Side-chain changes in a minibinder against a periplasmic heavy metal sensor

The target is the periplasmic heavy metal sensor from an Acidobacteriota bacterium.

Target sequence: MRWHAAALLGFLVFLASGPVDAANQNGQRHGWWLSDEVRAHVELTDDQSARLDRIYKRALPKLRDSMRRLNAEEHTLSQLVADMGVEEIDVTRQVDRVEAVRSELSKTRLLMVFRMYRVLEPDQRDALDQWRNRDSSSQHSDRRRSRQR

Starting binder sequence: MLTLEELAERMRAIKDKFAEKFDEAEDNDDAKDAFTDFAEEAADELEDLREEYQELAEEQPDEITLPDRFDINLLFSFIDFIKEFVDVVR

In silico complex, binder last:
Amino acid sequence: MRWHAAALLGFLVFLASGPVDAANQNGQRHGWWLSDEVRAHVELTDDQSARLDRIYKRALPKLRDSMRRLNAEEHTLSQLVADMGVEEIDVTRQVDRVEAVRSELSKTRLLMVFRMYRVLEPDQRDALDQWRNRDSSSQHSDRRRSRQR
Amino acid sequence: MLTLEELAERMRAIKDKFAEKFDEAEDNDDAKDAFTDFAEEAADELEDLREEYQELAEEQPDEITLPDRFDINLLFSFIDFIKEFVDVVR
């Protein structure tokens, strides 16, 4: 199966991120499981990459639904809190709705990652962690803020 | 020089655009890739705006109303989700 054209387009824009992660500009787009460099380092098979991509694509509709509902419920809560005349029960009920959707979103993301890691063999998971730690170490501690600058 | 209100409005605008683009990028490979690029840029800009907001808020604690506190906390949670999503997919 050939590559999706969208992965190539996203490759160019990612460059603006982490100051020390210039090596990530190689267009590891659509996620690490489609990056040629990460796939070679981890030794992903084409079948594993396809399974990882399928897990991601199955999670997306649930993430989108939860995100849309969370955004709407948060907007409603913001409006309620701005109206000092509302009853406390209405605020509390709306907080419960927001937190229920936030929990759904968090669980969907966590399960997606969990399922992806289960596709990998133990040595592949170690290689992926090593790859990520190497990138983090080259940028670590940094810099990024630090202080108050 | 942006005020606290202007910073919050800008963060909200990016959040709303993220939610819109997240809905759009499903079945089209080009749209999916463009969304990932947008998500990374949005995460970076939102984090910069959050840092600026927090610094200014520390200088002006009395300028933040109770509704503003709820609203900004919700925005910060959304920023955290975006950053976590980008970390998973990149």

All structures and effects on binding described here are computed, not measured.

1. Changing binder aspartate 33 to tryptophan is predicted to be neutral. In helix 2, the aspartate forms a salt bridge with target Arg29, whereas the indole lies against target His30, Gly31, Trp33, Leu34 and Tyr56. The binder shifts, and its Phe18 leaves target Met67. Gains and losses may cancel, and the starting design remains the current lead.

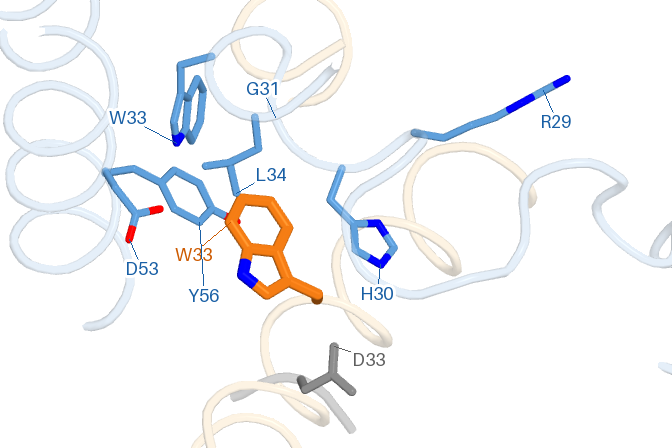
Aspartate 33 to tryptophan near target Arg29, His30 and Tyr56, with the old side chain gray, the new one orange and target residues blue. Throughout, dashed lines are the polar contacts of just the one model drawn; the text counts only contacts that most of the models share.

2. With binder aspartate 37 changed to glutamate, predicted affinity is about the same. This helix 2 aspartate has no stable partner, and the longer acid only grazes target Ala22. The change is dropped.

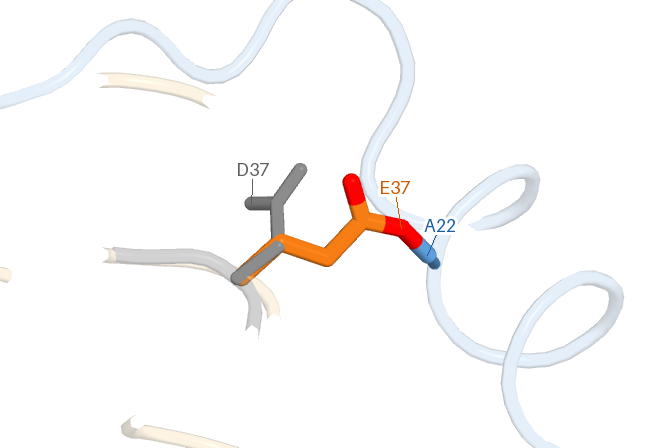
Aspartate 37 to glutamate near target Ala22, with the old binder laid onto the new pose.

3. The mutant changing binder aspartate 27 to glutamate is predicted to bind far better. Neither side chain holds a target contact from this helix 1 position, so the effect is probably indirect. As the pose shifts, binder Glu26 meets target Pro61 and binder Asp29 meets target Lys57, although binder Phe18 and Phe22 lose contacts. This mutant becomes the current lead.

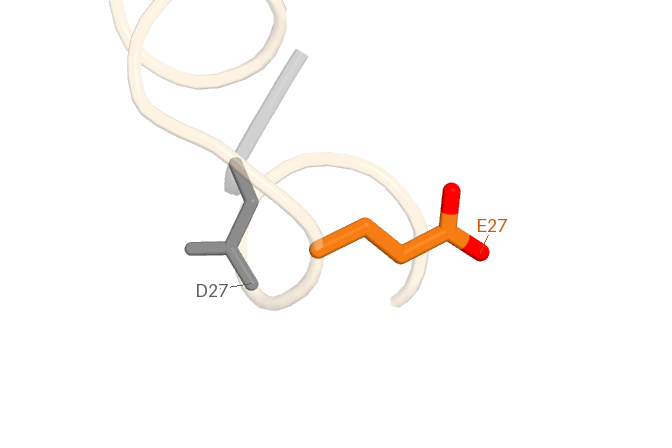
Aspartate 27 to glutamate, with no target residue near enough to draw.

4. Changing binder phenylalanine 35 to leucine and leucine 74 to tyrosine is computed to be favorable. Phe35 rests on target Leu60, which the smaller leucine only brushes. In helix 3, Tyr74 lies against target Glu74, as its predecessor does. Binder Phe18 and Phe22 regain target Met67 and Leu60, respectively, so a better seated helix 1 may explain the gain. Neither change can be credited alone, and both enter the current lead.

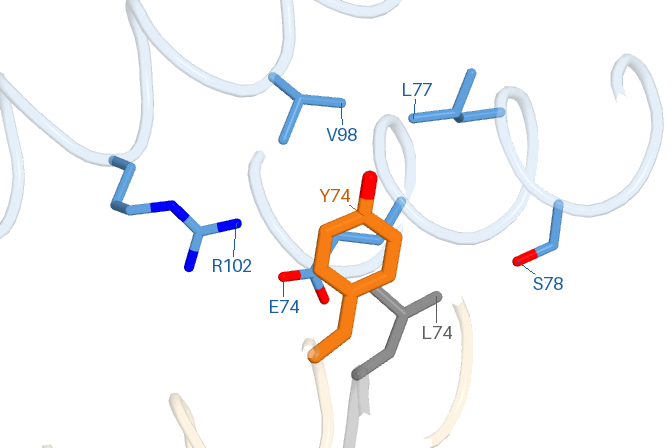
Leucine 74 to tyrosine among target Glu74, Leu77, Val98 and Arg102.

5. Predicted affinity is lower when binder alanine 19 goes to histidine and glutamate 26 to alanine. Both sit in helix 1. His19 reaches target Asn71, where alanine only skims target Met67. Ala26 still touches target Arg64 but gives up the salt bridge to it and the contact with target Pro61. The missing charge is a plausible cause, and neither change is kept.

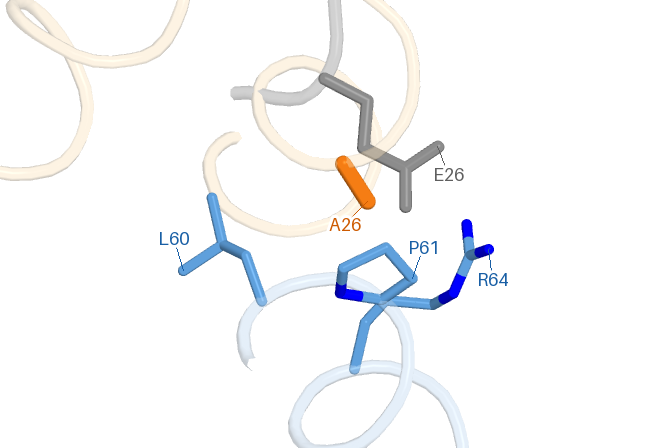
Glutamate 26 to alanine beside target Leu60, Pro61 and Arg64.

6. Pairing binder glutamate 26 to alanine with leucine 66 to phenylalanine is predicted to be deleterious. Leu66 has no lasting target contact, while the phenyl ring reaches target Ala82 and Met84. That extra packing apparently cannot make up for the lost salt bridge to target Arg64, and the current lead stands.

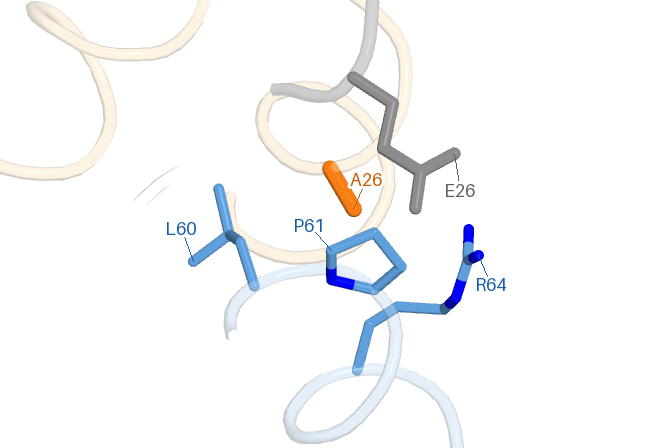
Glutamate 26 to alanine, with target Leu60, Pro61 and Arg64.

7. On its own, changing binder glutamate 26 to alanine is computed to be strongly unfavorable. The same salt bridge and the contact with target Pro61 vanish, even as binder Asp23 moves against target Arg64. This change could therefore account for both preceding results, and its partners there may even soften the loss. Glu26 stays.

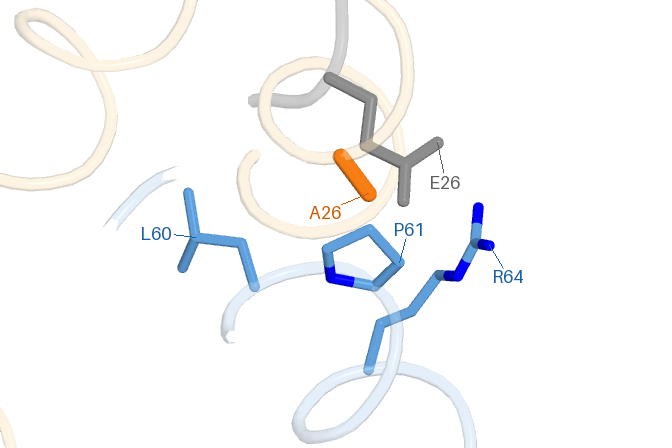
Glutamate 26 to alanine as a single change, near target Leu60, Pro61 and Arg64.

8. The mutant taking binder phenylalanine 22 to aspartate and valine 88 to phenylalanine is predicted to bind far worse. From helix 1, Phe22 covers target Leu60, Leu63, Arg64 and Met67. Aspartate abandons that packing for salt bridges to target Arg64 and Arg68. In helix 3, Phe88 keeps valine's backbone hydrogen bonds and trades target Arg109 for Met116 and Tyr117. Uncovering the nonpolar patch probably costs more than the ion pairs return, though the larger residue 88 may contribute. Both changes are dropped.

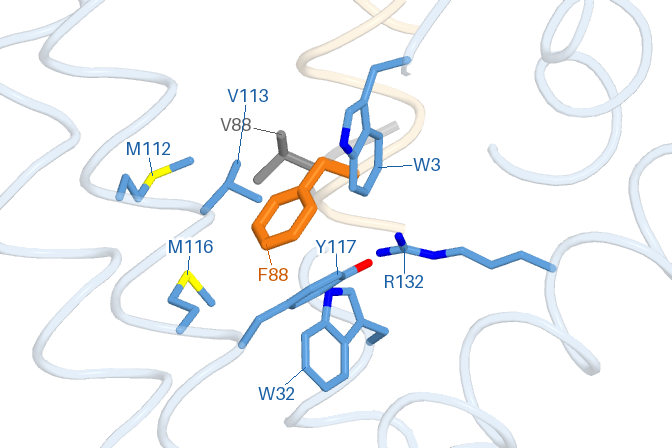
Valine 88 to phenylalanine among target Trp32, Met112, Val113, Met116 and Tyr117.

9. Changing binder phenylalanine 18 to tyrosine and tyrosine 74 to arginine gives much lower predicted affinity. Residue 18 still touches target Met67 and residue 74 still touches target Glu74, so their contacts do not explain the drop. A hydroxyl beside methionine, or a positive charge near target Arg102, could be costly. The current lead is unchanged.

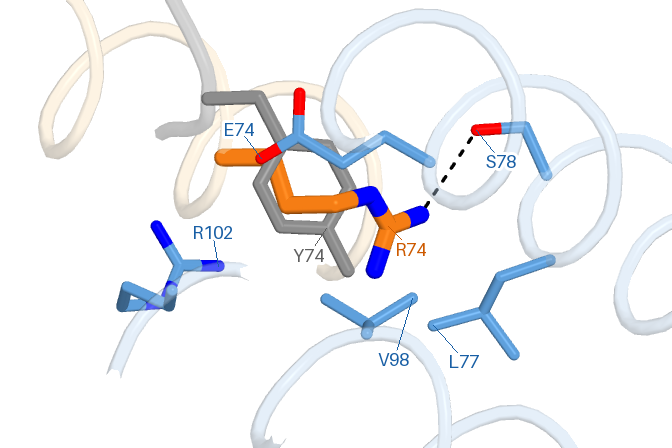
Tyrosine 74 to arginine near target Glu74, Leu77 and Arg102.

10. Binder phenylalanine 22 to tyrosine is predicted to be highly deleterious. The mutant cannot be placed reliably on the target, so its contacts are unknown. Only a hydroxyl is added, which suggests that the patch around target Leu60, Leu63 and Met67 tolerates neither extra length nor polarity well. The change is rejected.

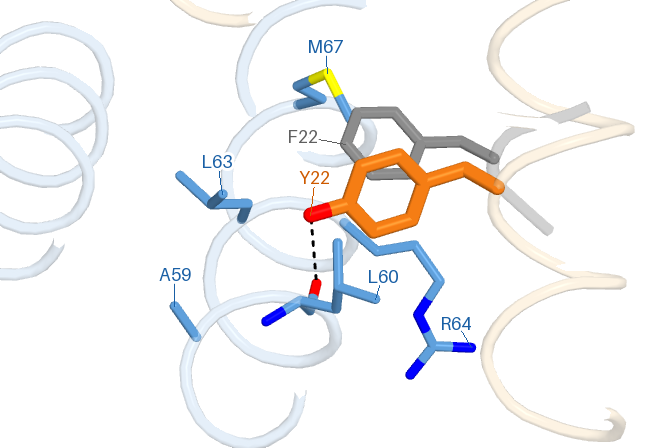
Phenylalanine 22 to tyrosine, with target Ala59, Leu60, Leu63, Arg64 and Met67.

11. Together, binder phenylalanine 78 to leucine and valine 89 to glutamate are computed to be very unfavorable. In the current lead, Phe78 lightly touches target Met67, while Val89 rests on target Tyr56 and shares a backbone hydrogen bond with target Trp32. No trustworthy pose emerges for the mutant. Burying a charge at the end of helix 3 is one possible cause, but the changes are not separated, and neither is kept.

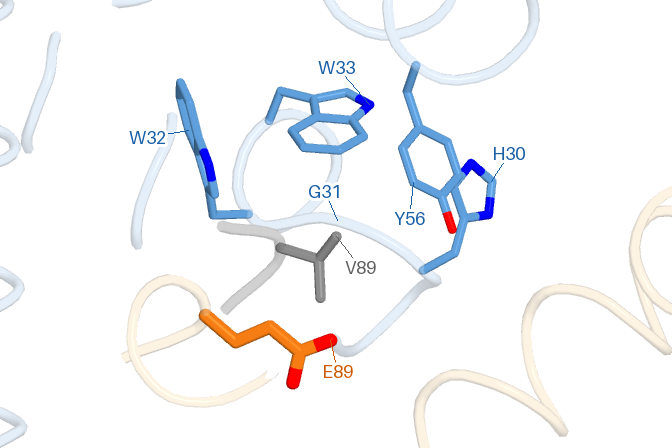
Valine 89 to glutamate near target Trp32 and Tyr56, with the mutant laid onto the earlier design's pose.

12. Predicted affinity is far lower after changing binder phenylalanine 81 to arginine. The helix 3 ring contacts target Met67 and Leu105. Arginine keeps Leu105, reaches target Leu70 and pairs with target Glu74, but also brings its charge close to target Arg102. Repulsion and lost aromatic packing likely outweigh the salt bridge, so Phe81 stays.

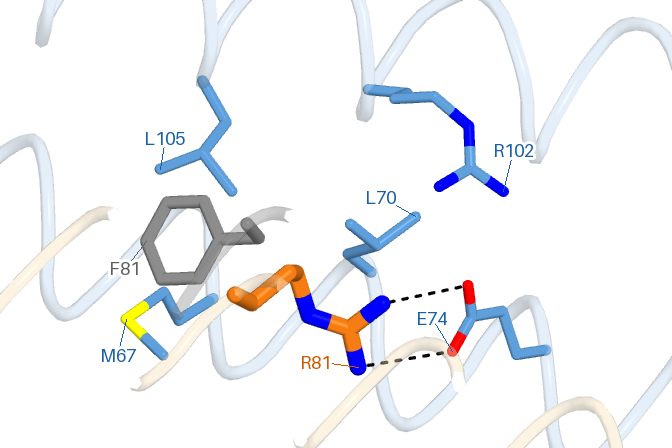
Phenylalanine 81 to arginine among target Met67, Leu70, Glu74, Arg102 and Leu105.

13. With binder phenylalanine 22 changed to alanine and proline 67 to leucine, the design is predicted to bind much worse. Its placement is too uncertain to give new contacts. A methyl group probably cannot fill the ring's place against target Leu63 and Met67, although replacing the proline beside target Ala82 may also matter. The current lead holds.

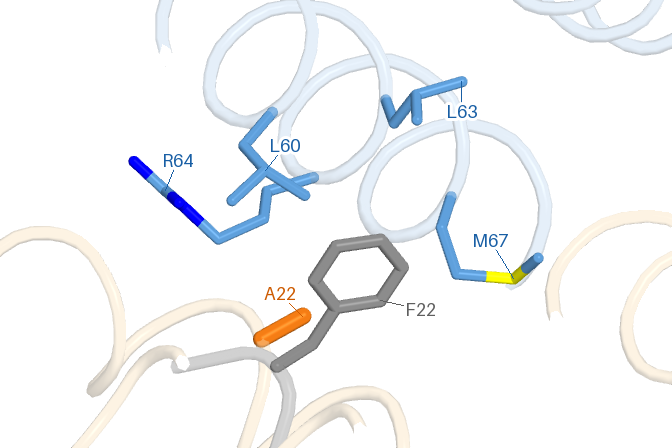
Phenylalanine 22 to alanine, with target Leu60, Leu63, Arg64 and Met67.

14. Changing binder alanine 19 to glycine and glutamate 51 to leucine is computed to be unfavorable. Residue 19 loses its faint contact with target Met67, and residue 51, in helix 2, has no stable partner in either form. Direct contacts explain little, though glycine may loosen helix 1. Neither change is carried forward.

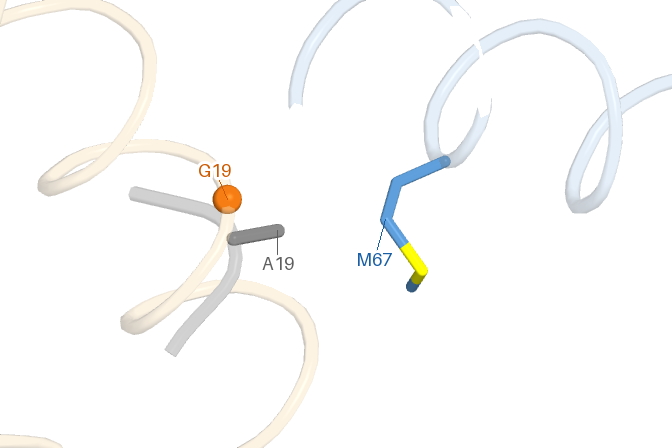
Alanine 19 to glycine beside target Met67.

15. The combination of binder aspartate 33 to proline and glutamate 47 to isoleucine is predicted to be strongly deleterious. Asp33 forms a salt bridge with target Arg29 and hydrogen bonds with target His30, whereas proline merely leans on His30. Residue 47 makes no sustained contact before or after. Since tryptophan at 33 is tolerated in the starting design, distortion of helix 2 by proline may matter more than the lost charge. Both changes are discarded.

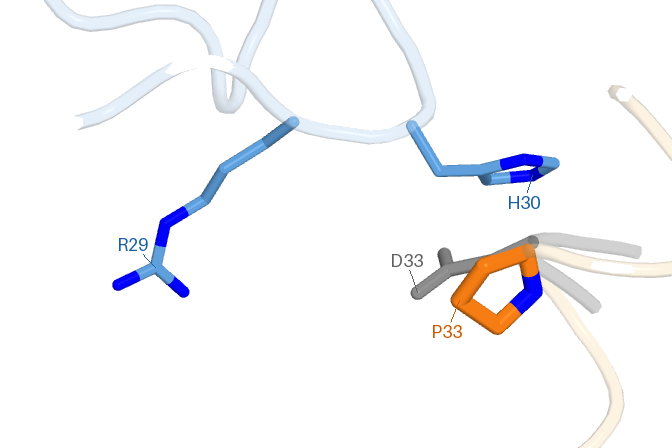
Aspartate 33 to proline next to target Arg29 and His30.

16. Lengthening binder aspartate 29 to glutamate makes predicted affinity much lower. The salt bridge to target Lys57 survives, but binder residues 29 and 32 come away from target His30, and binder Thr36 loses its hydrogen bond to that histidine's backbone. One extra methylene seems enough to unseat helix 2 from this target loop. Asp29 is retained.

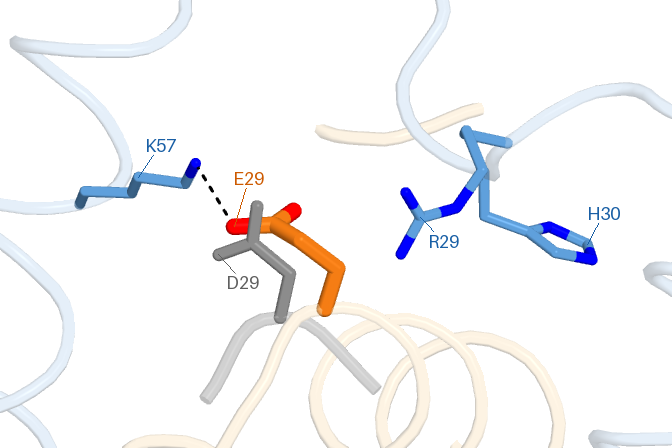
Aspartate 29 to glutamate near target Arg29, His30 and Lys57.

17. Changing binder phenylalanine 22 to leucine and proline 67 to valine is predicted to be beneficial. Leu22 releases target Leu60 but still covers target Leu63, Arg64 and Met67. In helix 3, Val67 adds target Val81 to proline's contact with target Ala82. The pose shifts, and binder Tyr74 gains a hydrogen bond to target Glu99. A better nonpolar fit at either site could be responsible, and the pair joins the current lead.

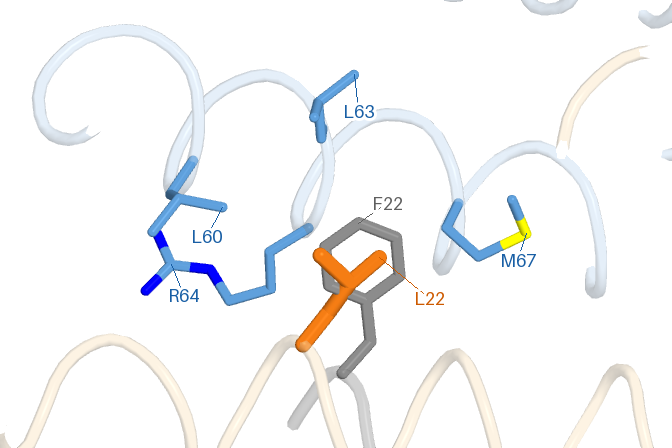
Phenylalanine 22 to leucine, with target Leu60, Leu63, Arg64 and Met67.

18. The mutant changing binder leucine 2 to lysine and leucine 22 to methionine is predicted to bind about as well as the current lead. Residue 2, in a loop, loses its contact with target Trp3, while Met22 exchanges target Met67 for Leu60. Methionine appears acceptable on this patch, although the two effects could offset each other. Neither is adopted.

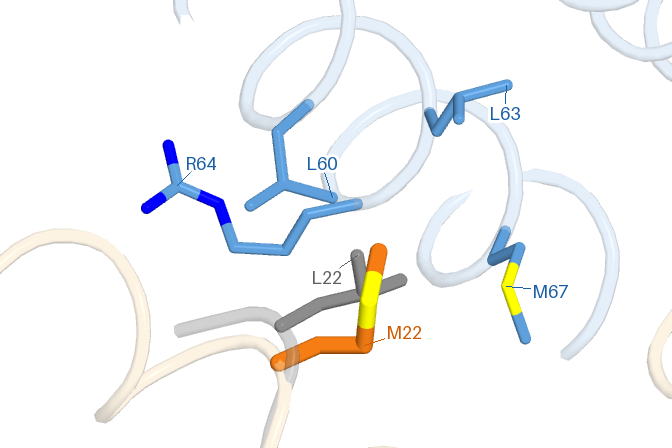
Leucine 22 to methionine, with target Leu60, Leu63, Arg64 and Met67.

The best design overall is mutant 17, which has a confidently modelled interface and is predicted to bind far better than the start. It carries phenylalanine 22 to leucine, aspartate 27 to glutamate, phenylalanine 35 to leucine, proline 67 to valine and leucine 74 to tyrosine.

Final binder sequence: MLTLEELAERMRAIKDKFAEKLDEAEENDDAKDALTDFAEEAADELEDLREEYQELAEEQPDEITLVDRFDINYLFSFIDFIKEFVDVVR

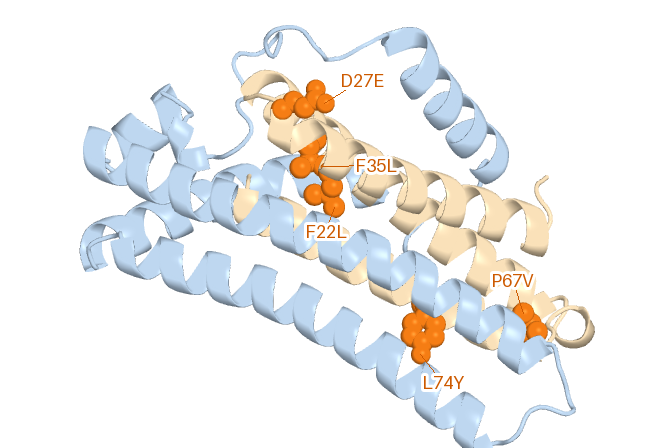
The final complex, with the target pale blue, the binder pale orange and side chains that differ from the start as orange spheres.

The predictions favor a binder that covers the target's nonpolar helical surface with hydrophobic side chains. Binder position 22 suits leucine, methionine or phenylalanine against target Leu63, and position 81 suits phenylalanine against target Leu105. The best design also places binder Phe18, Val67, Tyr74, Val88 and Val89 along the interface, though the evidence for these comes only from paired changes.

Around that core, the predictions favor well-placed acids: binder Glu26 for target Arg64, the short binder Asp29 for target Lys57 and His30, and, less strictly, binder Asp33 for target Arg29. Glutamate at binder position 27 is strongly preferred to aspartate despite making no stable contact. The predictions argue against tyrosine at 22 and arginine at 81 and, less certainly, against a tiny or charged residue at 22, glycine at 19 and proline at 33.